Engineer: The target is the SpoOB alpha-helical domain-containing protein from Clostridiaceae.

Target sequence: MENDKIIKWCINQSRRQRHDFMNYLQVIFGYLQINKPNEALNYIKKINNKMVMLSQIYNLESSYIALIIQDIISIIERCGLEWHIKSIISYISDEEITKNINKYFDTLEKIKNELMLIIKSDFKKQEIYITVYSIDNIQYILLTNTSNFDDSYLSELNNSKDLIHKYDYLDCKAVLIKVI

Starting minibinder: PSEESAHEALKGLAFIFVKQFGPNGHEVDESDFDNLSEEELEDILEEFSEGDEDLEAFLERIKKAIRN

Analyst: All structures and binding effects here come from computation, not measurement.

Engineer: What does Q20→M do in the binder's first helix?

Analyst: It is predicted to weaken binding. The glutamine rests against target F21, but the mutant cannot be placed on the target with confidence, so there are no new contacts to explain the loss. The starting design remains our template.

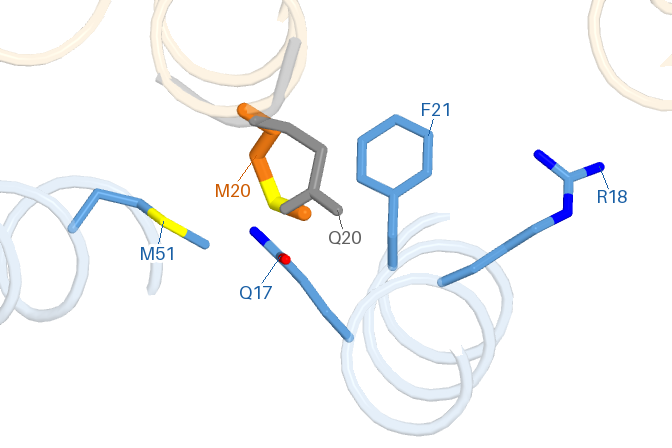
Binder Q20→M beside target Q17, R18, F21 and M51, with the old side chain gray, the new one orange and target residues blue. Only one of the repeated predictions is pictured each time, with dashes for its possible hydrogen bonds; only those that persist from model to model count as bonds in the text.

Engineer: And P1→M, in the loop at the binder's N-terminus?

Analyst: Predicted affinity is much higher. Proline only grazes target P37, whereas methionine settles against it, and binder I62 now meets target F29. The longer, flexible side chain probably reaches a nonpolar surface that the compact ring leaves exposed. M1 joins the template.

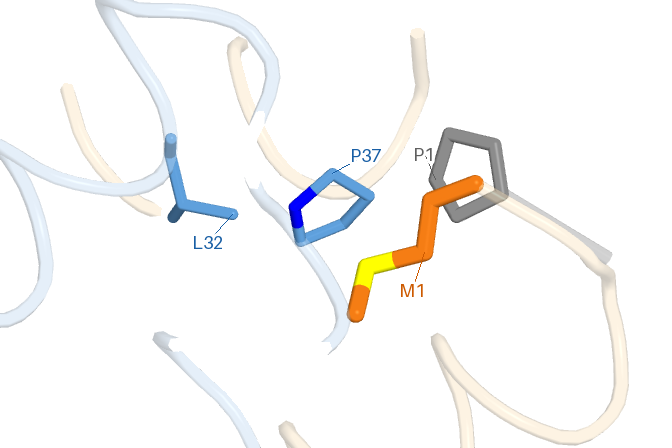
Binder P1→M with target L32 and P37.

Engineer: How about F17→W in the first helix?

Analyst: That is expected to reduce affinity. Both rings lie against target F21 and L25, so the contacts alone don't explain it. Tryptophan may be too bulky for a space that suits phenylalanine. The template keeps F17.

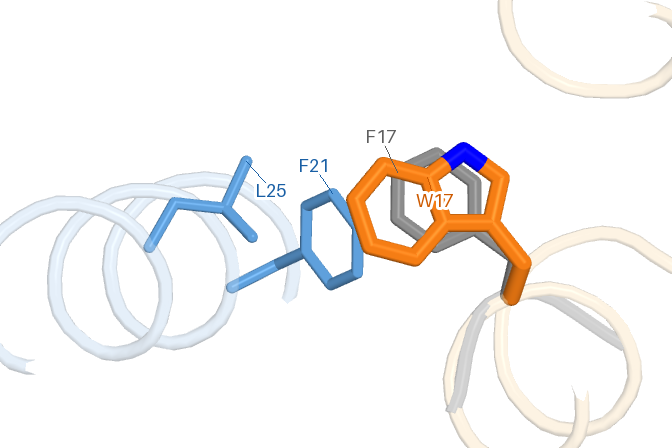
Binder F17→W with target F21 and L25.

Engineer: What about H26→P, in the loop after that helix?

Analyst: Predicted binding is about the same. Histidine and proline each lean on target Y58, suggesting that either ring can supply this contact. H26 stays.

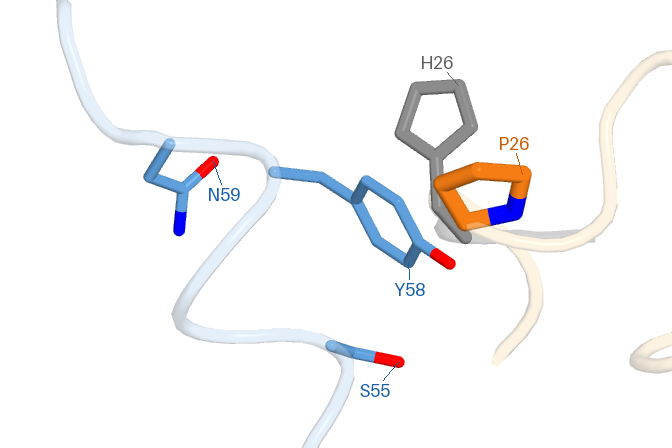
Binder H26→P near target S55, Y58 and N59.

Engineer: Back in the first helix, how does I16→M fare?

Analyst: It is predicted to strengthen binding. Isoleucine contacts target F21, I47, N48 and M51. Methionine keeps F21 and I47 but trades the others for target Y24 and I28, so its unbranched chain may fit further into this hydrophobic patch. Target N48 also gains a backbone hydrogen bond from binder G12 and loses its bond to binder E30. M16 is carried forward.

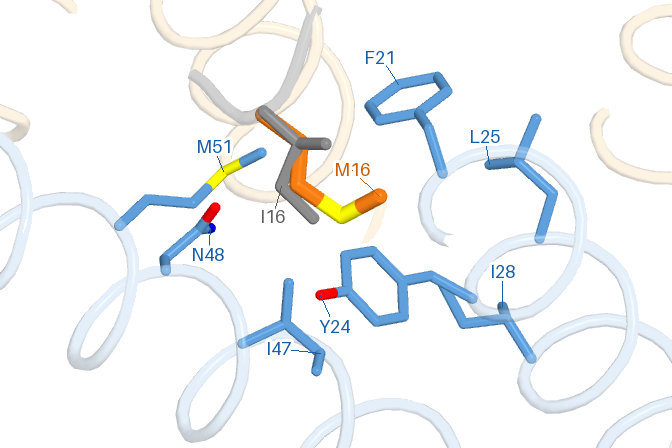
Binder I16→M among target F21, Y24, I28, I47, N48 and M51.

Engineer: With M1 and M16 in place, what does Q20→M do?

Analyst: This time predicted affinity is essentially unchanged. Glutamine here touches target F21 and M51, while methionine touches target Q17 and F21, and binder D54 gains a salt bridge to target R18. The earlier predicted loss therefore seems to depend on the surrounding sequence. The template retains Q20.

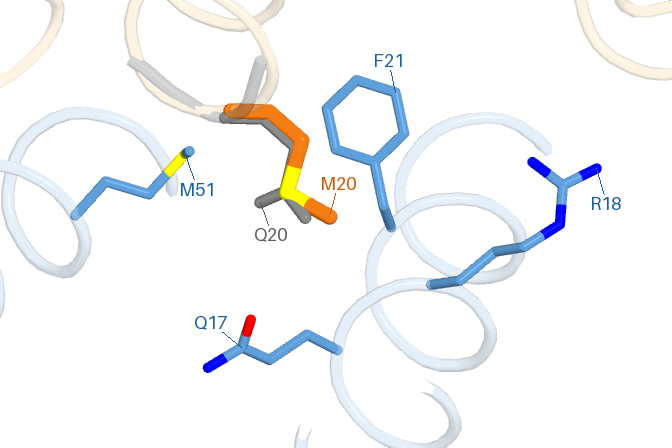
Binder Q20→M with target Q17, R18, F21 and M51.

Engineer: What happens with F58→A in the binder's fourth helix?

Analyst: It gives a predicted gain. Phenylalanine spans target L25, Q26 and F29, and alanine keeps only L25. However, binder D54 forms a salt bridge with target R18, and binder I62 reaches target I28. Removing the large ring plausibly lets the rest of the helix sit better. A58 enters the template.

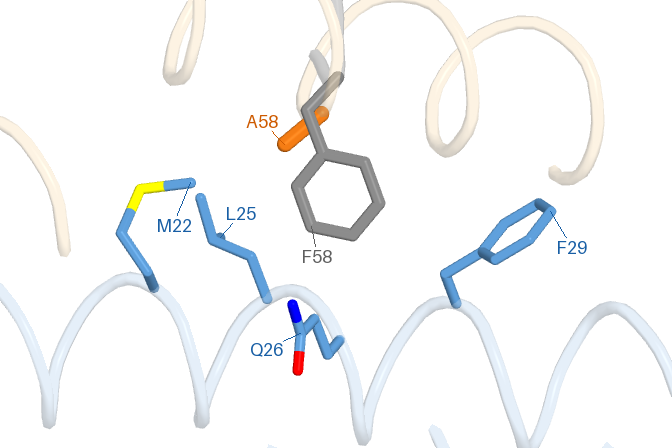
Binder F58→A with target M22, L25, Q26 and F29.

Engineer: And the loop mutation H26→P on this template?

Analyst: Again, no real change in binding is predicted. Proline takes over histidine's contact with target Y58, and binder D54 picks up target M22 without evident benefit. We keep H26.

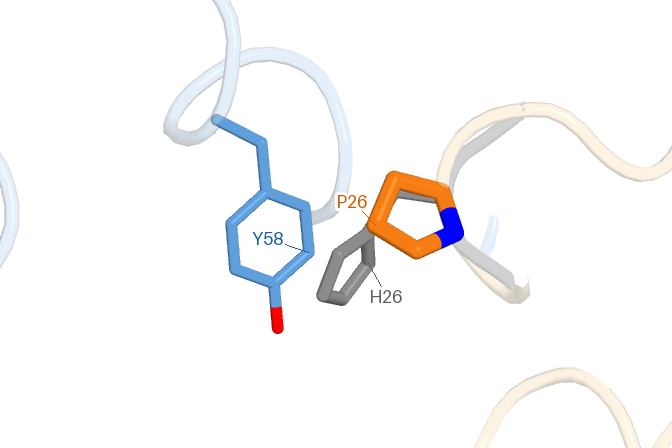
Binder H26→P beside target Y58.

Engineer: What does A9→I do in the first helix?

Analyst: Predicted affinity holds level. Alanine scarcely reaches target L41 and I44, while isoleucine engages both, along with target P37. Elsewhere, binder M16 swaps target Y24 for M51, binder D54 gains target M22, and binder I62 loses target I28. These shifts may cancel the added packing, and A9 stays.

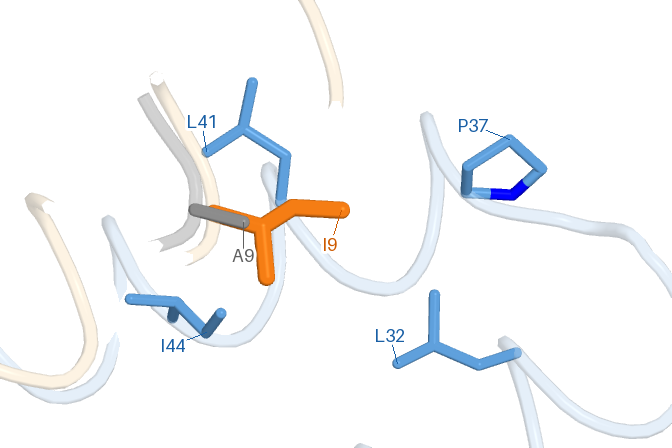
Binder A9→I with target L32, P37, L41 and I44.

Engineer: How does the I62→N mutant compare, in the fourth helix?

Analyst: It is expected to bind about as well as the template. Isoleucine sits against target L25, I28 and F29. Asparagine still leans on F29 and hydrogen-bonds to the target backbone at L25 and F29. Binder D54 loses its salt bridge to target R18, and binder L55 parts from target M22, so the new bonds may merely make up for what is lost. I62 remains.

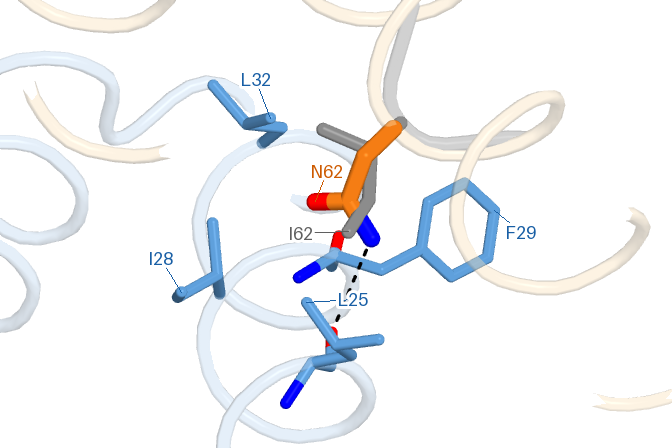
Binder I62→N with target L25, I28, F29 and L32.

Engineer: What about A9→L in the first helix?

Analyst: The predicted effect is neutral. In place of alanine's faint contact with target L41 and I44, leucine rests on target A40 and L41. As with isoleucine, binder M16 shifts from target Y24 to M51 and binder I62 loses target I28. Extra bulk here seems to redistribute packing, and the template keeps A9.

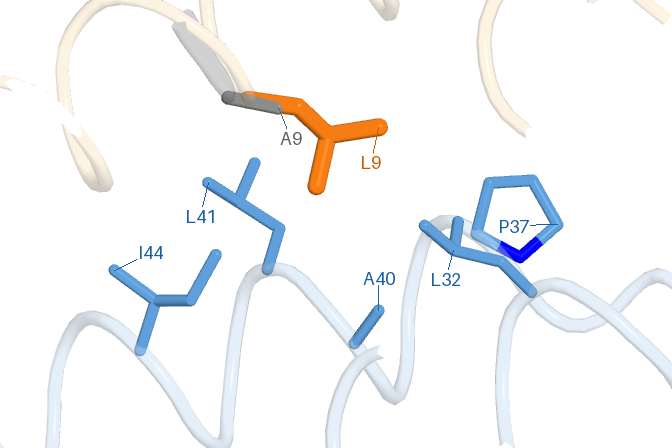
Binder A9→L with target L32, P37, A40, L41 and I44.

Engineer: And R61→K in the fourth helix?

Analyst: Computed affinity hardly moves. Both side chains lie along target F29, and both offer a nonpolar stem with a positive tip, which probably makes them interchangeable here. Binder D54 adds a contact with target M22, but the mutation is not carried forward.

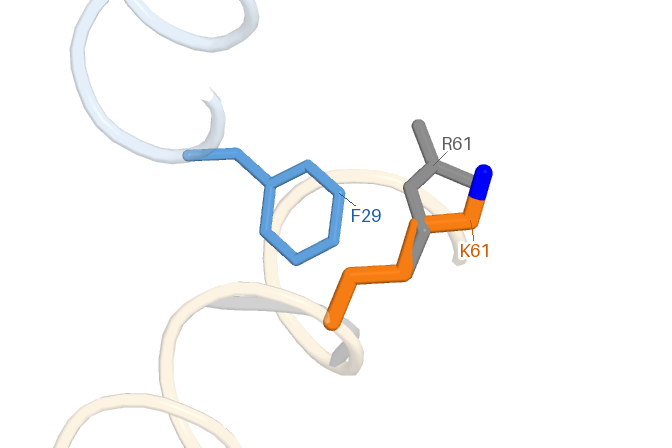
Binder R61→K beside target F29.

Engineer: What does I66→L do, near the end of that helix?

Analyst: It leaves predicted binding much as it was. Isoleucine just brushes target L32, and leucine makes fuller contact with it. That spot may be too peripheral to matter much. I66 stays.

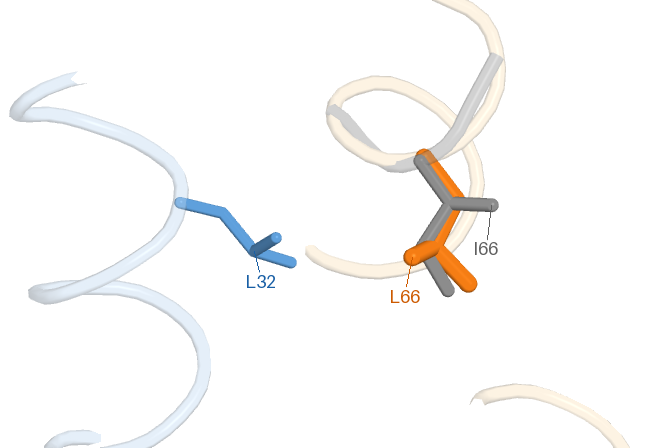
Binder I66→L beside target L32.

Engineer: How about F15→V in the first helix?

Analyst: Neither a gain nor a loss is predicted. Phenylalanine covers target N48 and V52, whereas the smaller valine reaches only N48. Binder K19 also loses target V52, but binder M16 gains contact with target I44 and a backbone hydrogen bond to target N48, which may compensate. The template retains F15.

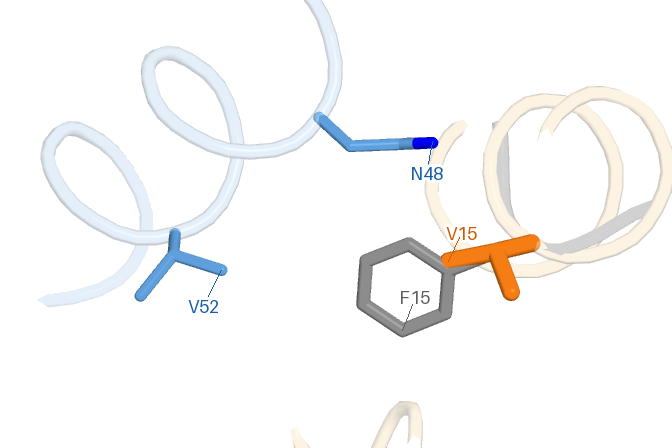
Binder F15→V with target N48 and V52.

Engineer: And K19→R, a turn further along?

Analyst: Expected affinity is similar. Lysine lies against target M51 and V52. Arginine keeps V52 and hydrogen-bonds to target S55, while binder M16 loses target Y24. This looks like an even trade of packing for a polar contact, and K19 stays.

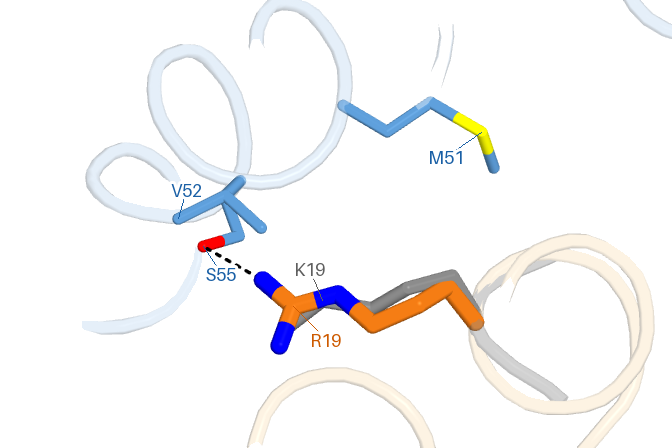
Binder K19→R with target M51, V52 and S55.

Engineer: What does Q20→F do at the neighboring position?

Analyst: Binding is predicted to stay about level. Glutamine touches only target F21 in this template, and phenylalanine adds target Q17 and M51. Binder M16 again loses target Y24, possibly offsetting the broader contact. Q20 is kept.

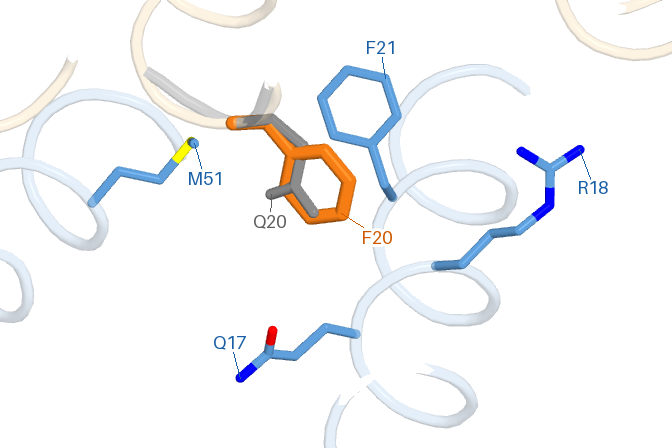
Binder Q20→F with target Q17, R18, F21 and M51.

Engineer: Which design comes out best overall?

Analyst: The template carrying P1→M, I16→M and F58→A. Its predicted affinity is much higher than the starting design's, and its interface is modelled with confidence.

Final sequence: MSEESAHEALKGLAFMFVKQFGPNGHEVDESDFDNLSEEELEDILEEFSEGDEDLEAALERIKKAIRN

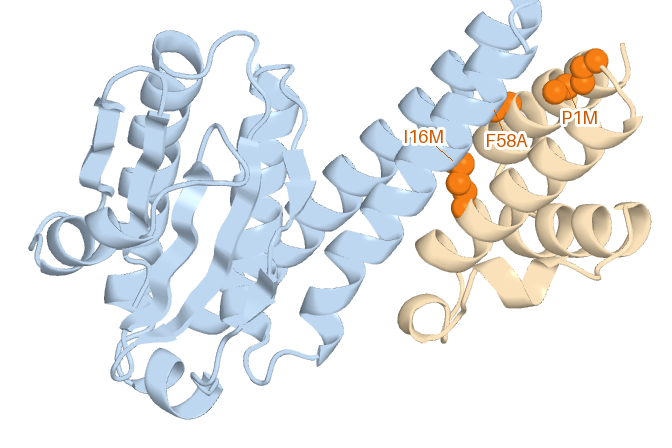
The whole final complex, with the target pale blue, the binder pale orange and the side chains that differ from the start as orange spheres.

Engineer: So what does this target want from a binder?

Analyst: The predictions favor nonpolar side chains fitted to its largely hydrophobic helical surface. In the binder's first helix, that means a flexible methionine at 16, reaching target F21, Y24, I28 and I47, and phenylalanine at 17 against target F21 and L25. At the N-terminus, methionine is strongly preferred to proline and lies on target L32 and P37. In the fourth helix, a small alanine at 58 is favored, with binder L55, I62 and A65 covering the target from F21 to L32.

Polar contacts accompany this packing: binder D52 and D54 pair with target R18, and the backbone of binder G12 bonds to target N48, though no mutant isolates their contributions.

The predictions argue against tryptophan at binder position 17 and phenylalanine at 58, while methionine at 20 is unfavorable or neutral depending on the template. Binder positions 9, 15, 19, 26, 61, 62 and 66 tolerate the mutations tried without a predicted gain. Added contact at one position often comes with lost contact at another, so the predictions favor side chains that let their neighbors fit as well.